# Side-chain replacements in a minibinder against carbamoyl-phosphate synthase

The target is carbamoyl-phosphate synthase (glutamine-hydrolyzing).

Target sequence: MAALDLGIKTNTPRNFARRGIRCHVLPASTTFEQIAELNPHGVFLSNGPGDPATADHVVALTREVLGAGIPLFGICFGNQILGRALGLPTYKMVFGHRGINIPVVDHATGRVAVTAQNHGFALQGEAGQSFATPFGPAVVSHTCANDGVVEGVKLVDGRAFSVQYHPEAAAGPHDAEYLFDQFVELMAGEGR

Starting binder sequence: DRRLEERIRELREKYRDFLRRRGTVRMYYNHYRDPEGNWIAVVVLLNEEDRDPVKILKYLLPR

Predicted structure:
Amino acid sequence: MAALDLGIKTNTPRNFARRGIRCHVLPASTTFEQIAELNPHGVFLSNGPGDPATADHVVALTREVLGAGIPLFGICFGNQILGRALGLPTYKMVFGHRGINIPVVDHATGRVAVTAQNHGFALQGEAGQSFATPFGPAVVSHTCANDGVVEGVKLVDGRAFSVQYHPEAAAGPHDAEYLFDQFVELMAGEGR
Amino acid sequence: DRRLEERIRELREKYRDFLRRRGTVRMYYNHYRDPEGNWIAVVVLLNEEDRDPVKILKYLLPR
């Protein structure tokens, strides 16, 4: 697995290592050719600081990864990057989401996770109908039950997905750790 | 927050029979600001086993 270090936290490689996954942590300036040379079973987009609207290089790289059909998982800042790669704009939130026990709805199941969040920017979008992307149809998969803010996006075929909240947070609710299991399963199940 | 604690106590009393009958249900608290800047208390009641939302309550906090 290739992980782009956008500001990666130590708990993220730990979560993958607990599942037997070796992370090749690469700088954000990494080219697609360098990623392809690793022949990775998947690409991970980490958390990171800053305004996602300024990260055009990482967005372009993400589109190359998606175009190559490589499985992709993103968190926090990585969710904003994936959403931009799929064509969603970002915006600065008036108050942001900063705290614990923030309820997030998974629209595929109707289940709610209580999450830890720390973000001031968000993807523009609504749960419901799929939207077209160059990589196939996508959906807003998760929203905040407090205010409806986008909390996750995915390709309908399941090969790329992301969440805005911190599933890697050691101090937060562990309800969101299943996402690491989901990505491991995606990488292992190479057949479509 | 003494006002938030008082509101939580009121909610516990209001849903006392519900919570007693639903021993697998957990209560989680958070708060946020709405677009007008008001503080909103949020109480999330989840079934512990499958994380289905039993109820999500929003409560405008006085200034």
């Amino acid at each position: 697995m290739a992980a782009l270090d956008l500001g990666i936290k130590t708990n993220t490689p730990r979560n993958f290592a607990r599942r037997g996954i070796r992370c090749h942590v690469l700088p954000a300036s990494t080219t697609f050719e360098q990623i392809a040379e690793l022949n990775p079973h998947g690409v991970f987009l980490s958390n990171g600081p800053g305004d996602p609207a300024t990260a055009d290089h990482v967005v372009a790289l993400t589109r190359e990864v998606l175009g190559a059909g490589i499985p992709l998982f993103g968190i926090c800042f990585g969710n904003q990057i994936l959403g931009r790669a799929l064509g969603l704009p970002t915006y600065k939130m008036v108050f942001g989401h900063r705290g614990i026990n923030i309820p997030v709805v998974d629209h595929a199941t109707g289940r709610v996770a209580v999450t830890a969040q720390n973000h001031g920017f968000a993807l523009q979008g609504e749960a419901g109908q799929s939207f077209a992307t160059p990589f196939g149809p996508a959906v807003v998969s998760h929203t905040c039950a407090n205010d409806g803010v986008v909390e996750g996006v995915k390709l309908v075929d399941g090969r790329a997905f992301s969440v805005q909240y911190h599933p890697e947070a050691a101090a937060g609710p562990h309800d969101a750790e299943y996402l690491f299991d989901q990505f491991v399963e995606l990488m292992a199940g190479e057949g479509r | 927050d003494r006002r938030l604690e008082e509101r939580i106590r009121e909610l516990r009393e209001k849903y006392r029979d519900f919570l007693r009958r639903r021993g697998t249900v957990r209560m989680y608290y958070n708060h946020y600001r709405d677009p007008e800047g008001n503080w909103i208390a949020v109480v999330v009641l989840l079934n512990e086993e499958d994380r289905d939302p039993v109820k999500i309550l929003k409560y405008l906090l006085p200034r």

All structures and binding effects here are computed predictions, not measurements.

## Design 1: V44Y

Swap in V44Y and the binder is predicted to bind more weakly than the template, the best sequence so far and for now the starting one. V44, on the binder's second strand, rests against target P103. With tyrosine, the complex cannot be modeled reliably, which suggests that the ring is too large for a space that suits valine. V44 stays.

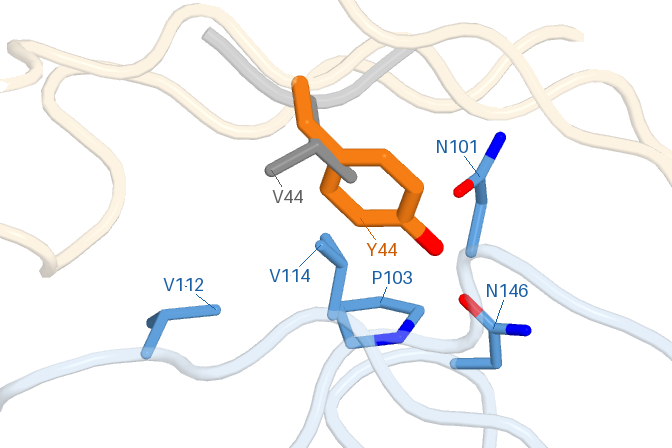
V44Y laid onto the template's pose, with the old side chain in gray, the new one in orange, and target N101, P103, V112, V114 and N146 in blue. Only one of the repeated predictions is pictured each time, with dashes for its possible hydrogen bonds; the text follows the consensus of the predictions, so the two can differ.

## Design 2: D34T

Against the template, D34T is predicted to leave binding about the same. Aspartate and threonine both just graze target F95 from the binder's first strand, so the negative charge appears to matter little. Elsewhere, binder R51 stops packing against target D175, at no evident cost. The replacement is not kept.

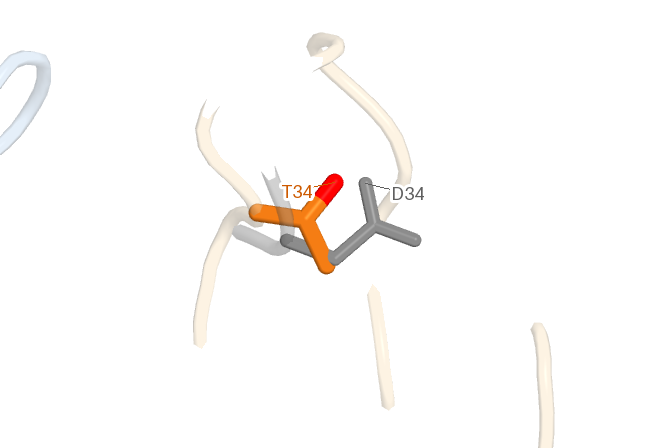
D34T, with no target residue close enough to draw.

## Design 3: Y29R

The binder with Y29R should bind the target less avidly than the template. Y29, on the first strand, hydrogen-bonds to target N101 through its own backbone. Arginine could in principle do the same, yet the variant has no dependable pose. A flexible, charged side chain may support this strand less well, and Y29 is retained.

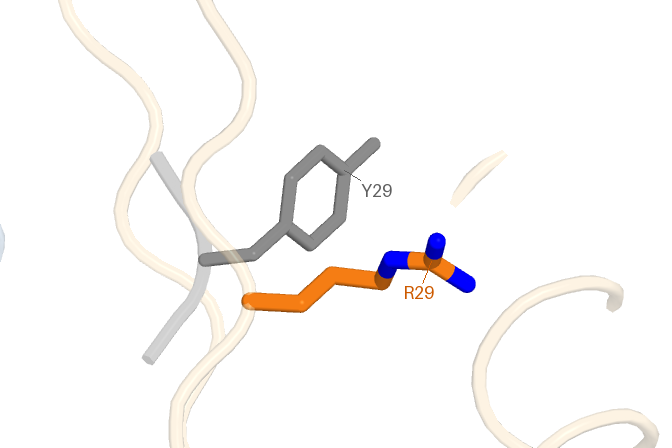
Y29R, with no target residue in drawing range.

## Design 4: G37L

Put in G37L and predicted binding weakens. G37 lies on the binder's second strand and only brushes target F95, while the leucine variant cannot be placed with confidence. Glycine tolerates tight spaces and backbone angles that leucine does not, and either property could matter here. The template keeps G37.

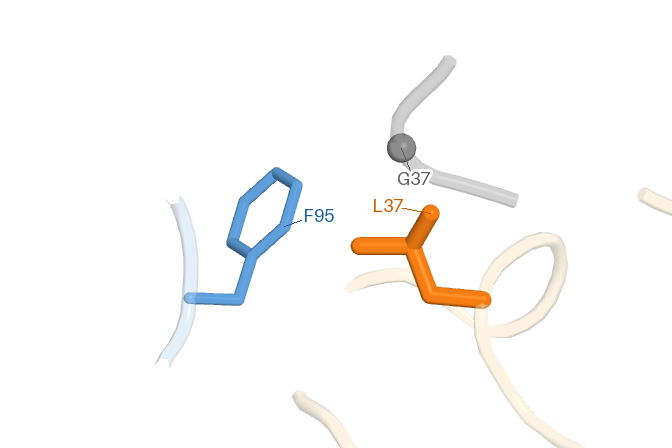
G37L laid onto the template's pose, with target F95.

## Design 5: Y29N

Relative to the template, Y29N is predicted to give a poorer binder. The template's backbone hydrogen bond from Y29 to target N101 gives way to an uncertain binding geometry. Asparagine is polar and a weak strand former, so, as with arginine, the cost may lie in the binder's own structure. It is not carried forward.

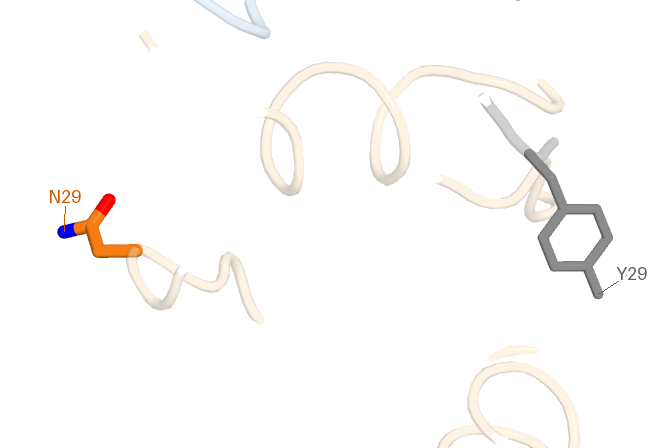
Y29N laid onto the template's pose, with no target residue near enough to show.

## Design 6: N30Y

With N30Y, the binder is expected to hold the target less tightly than the template does. N30, on the first strand, packs against target N101 and hydrogen-bonds to both the N101 backbone and target N146. The tyrosine variant yields no trustworthy pose. A large ring probably cannot reproduce the close polar contacts of a compact amide, and N30 stays.

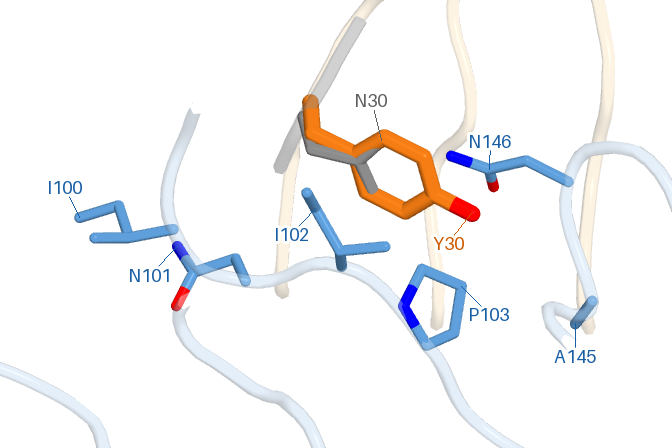
N30Y laid onto the template's pose, with target I100 through P103, A145 and N146.

## Design 7: D52R

Swap in D52R and the modeled binder ends up far stronger. D52, in a binder loop, makes only glancing contact with target R111, whereas R52 hydrogen-bonds to the backbone of target T109. Charge alone would favor aspartate, since arginine brings a positive group close to R111. The longer reach and the new hydrogen bond appear to outweigh that repulsion. This design becomes the template.

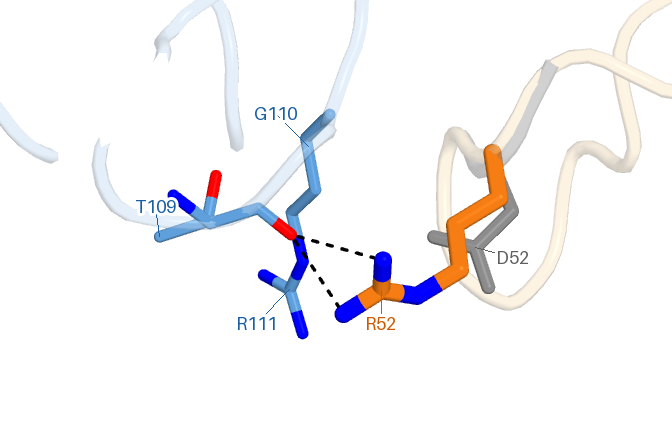
D52R with target T109, G110 and R111.

## Design 8: L19V

Against the new template, L19V is predicted to leave binding essentially unchanged. Position 19 is in the binder's first helix, where neither leucine nor valine keeps a steady contact with the target. The smaller hydrophobic side chain seems tolerated, but it is not adopted in this design.

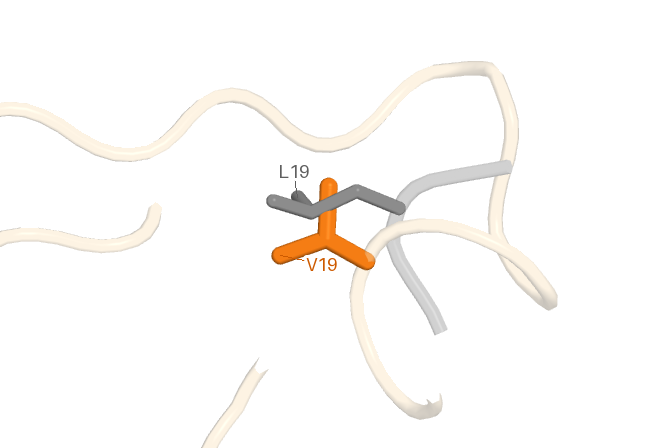
L19V, with no target residue close enough to draw.

## Design 9: L46P

The binder with L46P is expected to bind far less avidly than the template. L46, on the second strand, makes a hydrophobic contact with target V112, and with proline the complex has no reliable arrangement. Proline lacks a backbone NH and restricts backbone angles, so it may distort the strand as well as remove the leucine's packing. L46 is kept.

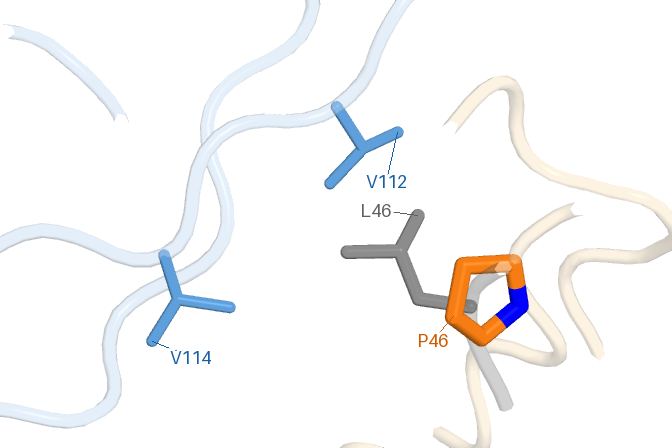
L46P with target V112 and V114.

## Design 10: P35E

Introduce P35E and the binder is predicted to bind much like the template. Proline and glutamate both only skim target V94 and F95 from a binder loop. Exchanging a rigid ring for a flexible acid makes little difference, which suggests a peripheral position. The template is unchanged.

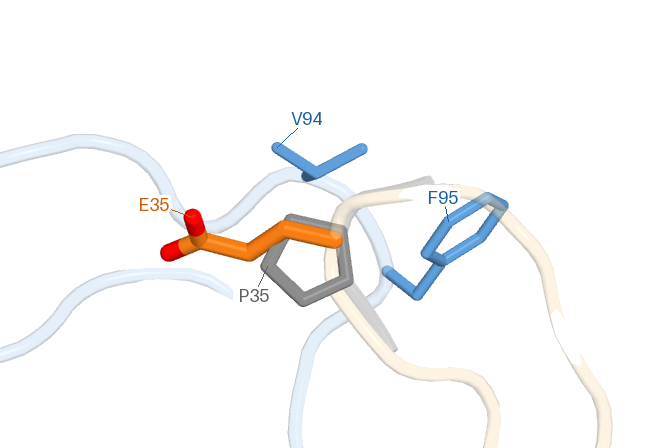
P35E with target V94 and F95.

## Design 11: Y28S

Compared with the template, Y28S is predicted to make a poorer binder. Y28, on the first strand, lies against target N101 and V114, both of which serine hardly reaches. A salt bridge appears between binder R26 and target D175, but it apparently cannot make up for the broad packing surface of the ring. Y28 stays.

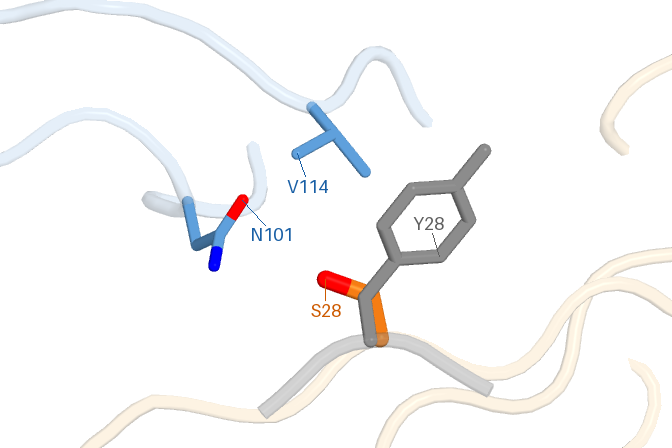
Y28S with target N101 and V114.

## Design 12: I56Y

With I56Y, the binder is expected to bind about as avidly as the template. I56, on the third strand, scarcely meets target A145. Tyrosine packs against A145 and hydrogen-bonds to its backbone and to target N146. Binder R51 also gains a hydrogen bond to the target V112 backbone, while binder K58 loses its bond to the A145 backbone. Gains and losses may cancel, so a better-connected side chain need not improve the whole. I56 is retained.

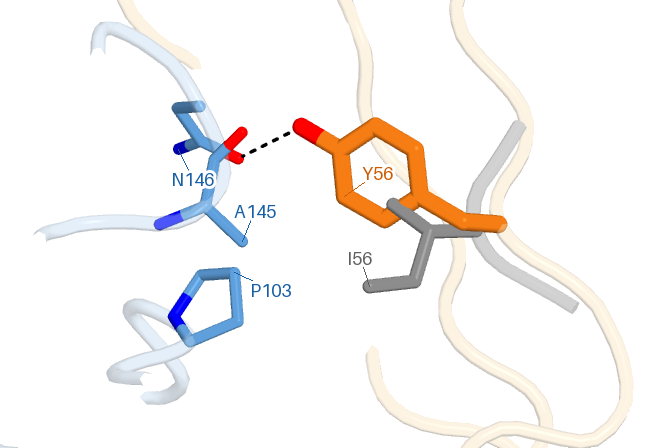
I56Y with target P103, A145 and N146.

## Design 13: R51Q

Swap in R51Q and computed binding ends up about level with the template. R51, in a binder loop, packs against target R111, shares a backbone-to-backbone hydrogen bond with target V112 and forms a salt bridge with target D175. Glutamine keeps the first two contacts and loses the third. The salt bridge therefore seems to add little, perhaps because water competes for both charges. The template keeps R51.

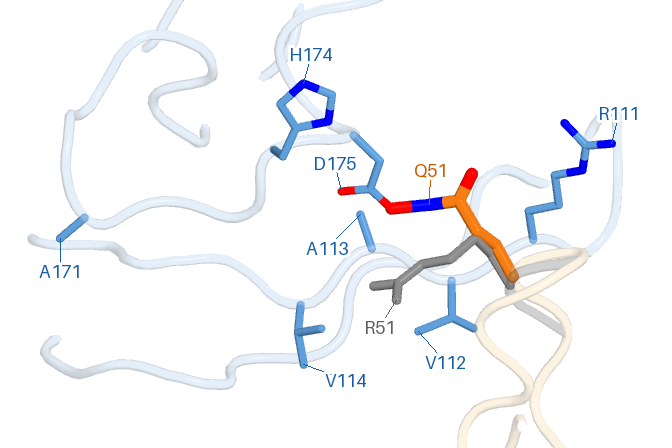
R51Q with target R111 through V114, A171, H174 and D175.

## Design 14: L46F

Against the template, L46F is predicted to give a much poorer binder. Leucine sits against target V112, but the phenylalanine variant finds no convincing placement on the target. Both side chains are hydrophobic, so the likely difficulty is the size and flat shape of the ring. Together with L46P, this points to a close fit for leucine on the second strand, and L46 remains.

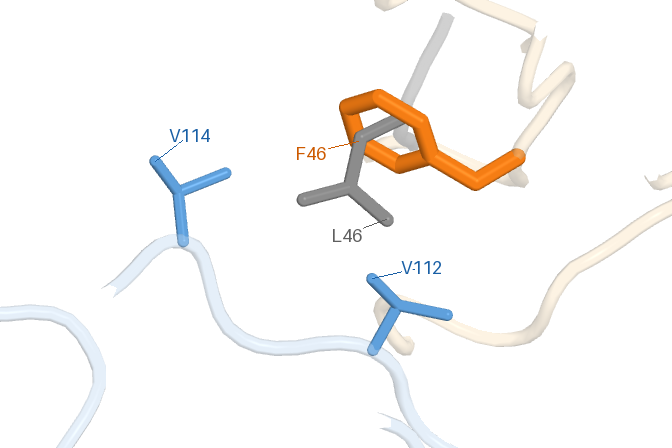
L46F with target V112 and V114.

## Design 15: N30D

The binder with N30D is expected to bind far less tightly than the template. Aspartate still packs against target N101 and hydrogen-bonds to target N146, but the bond to the N101 backbone is gone. Binder Y28 also loses its packing on N101, while binder R51 gains a hydrogen bond to the target V112 backbone.

Aspartate has nearly the shape of asparagine but lacks the NH2 that can donate to a backbone carbonyl. That missing donor, along with a charge in a closely packed site, plausibly explains the drop. N30 is kept.

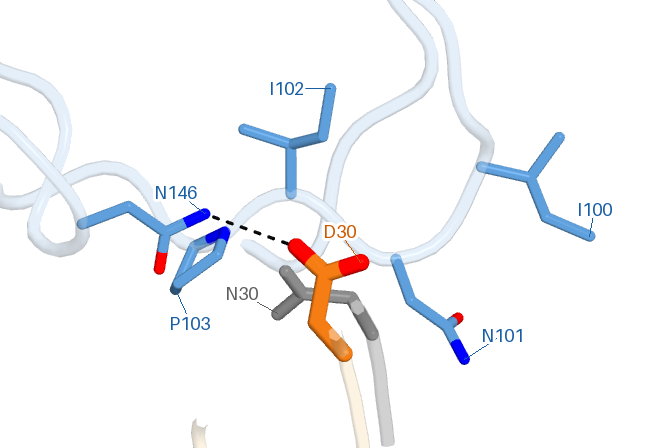
N30D with target I100 through P103 and N146.

## Design 16: Y29I

Put in Y29I and the binder is predicted to end up stronger. I29 makes the same backbone hydrogen bond to target N101 as tyrosine, so the contacts do not explain the gain. Isoleucine is hydrophobic and β-branched and favors strands, so it may steady the segment carrying binder Y28 and N30. That reading also fits the losses with arginine and asparagine, both more polar and less suited to strands. The template now carries Y29I/D52R.

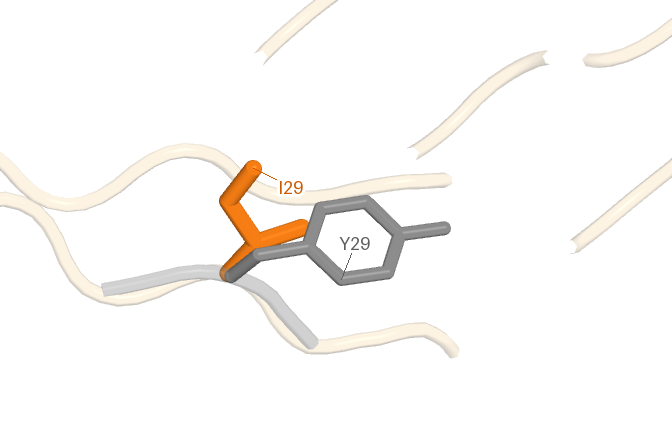
Y29I, with no target residue near enough to show.

## Design 17: L19V

Against this template, L19V is predicted to give a better binder. The helix position again has no lasting target contact with either residue, and binder R51 stops packing against target R111, so the contacts offer no explanation. The same replacement is neutral in design 8, whose template differs only in having Y29. An effect on the binder's fold that depends on I29 is one possibility. The template becomes L19V/Y29I/D52R.

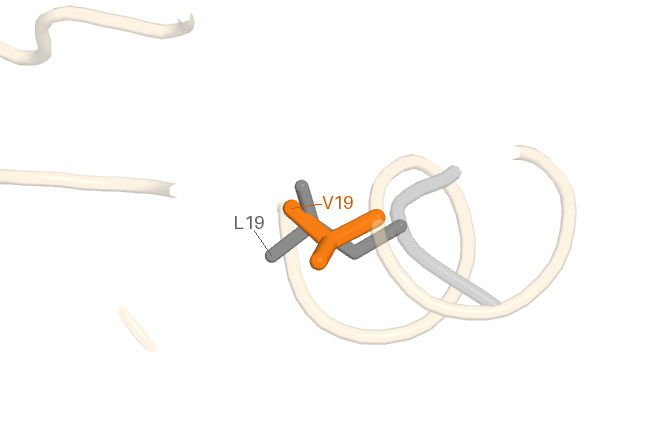
L19V, with no target residue in drawing range.

## Design 18: P53V

With P53V, the binder is expected to bind less avidly than the template. P53, in a binder loop, presses against target V112, which valine only grazes. Binder R51 and R52 gain packing on target R111 and G110, respectively, while binder K58 loses its hydrogen bond to the target A145 backbone. These shifts suggest that proline both supplies a contact and holds the loop in shape. P53 stays.

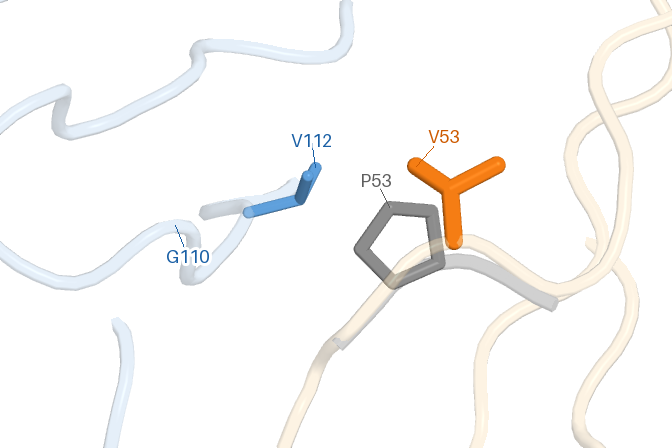
P53V with target G110 and V112.

## The final design

The best sequence overall is design 17, L19V/Y29I/D52R. It is predicted to bind far better than the starting binder, and its interface is modeled with confidence.

Final binder sequence: DRRLEERIRELREKYRDFVRRRGTVRMYINHYRDPEGNWIAVVVLLNEEDRRPVKILKYLLPR

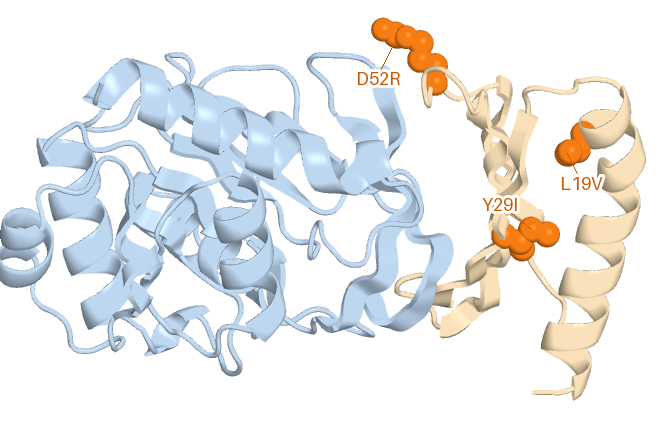
The whole final complex, with the target in pale blue, the binder in pale orange and the side chains that differ from the start as orange spheres.

## What this target wants from a binder

On the binder's first strand, the predictions favor a broad side chain such as Y28 against target N101 and V114, and a small neutral amide, N30, that bonds to the target N101 backbone and to N146. Between them, isoleucine does best of the residues tried at position 29, although the contact there is through the backbone. Binder Y32 and K58 also engage target N146, and binder R33 lies against target F95, but these three are not varied, so their preferences remain open.

The hydrophobic contacts favor modest, closely fitting side chains: binder V44 on target P103, and binder L46 and P53 on target V112. In the binder loop, the backbones of D50 and R51 bond to target R111 and V112, respectively, and arginine is strongly favored over aspartate at position 52, where it reaches the target T109 backbone. Away from the interface, binder V19 helps only in the background containing I29.

The predictions argue against aromatic rings at binder positions 30, 44 and 46, aspartate at 30, proline at 46, serine at 28, arginine or asparagine at 29, leucine at 37 and valine at 53. They are largely indifferent to D34T, P35E, R51Q and I56Y. Overall, they favor preserving snug packing and hydrogen bonds to the target's backbone over adding bulk or pairing charges.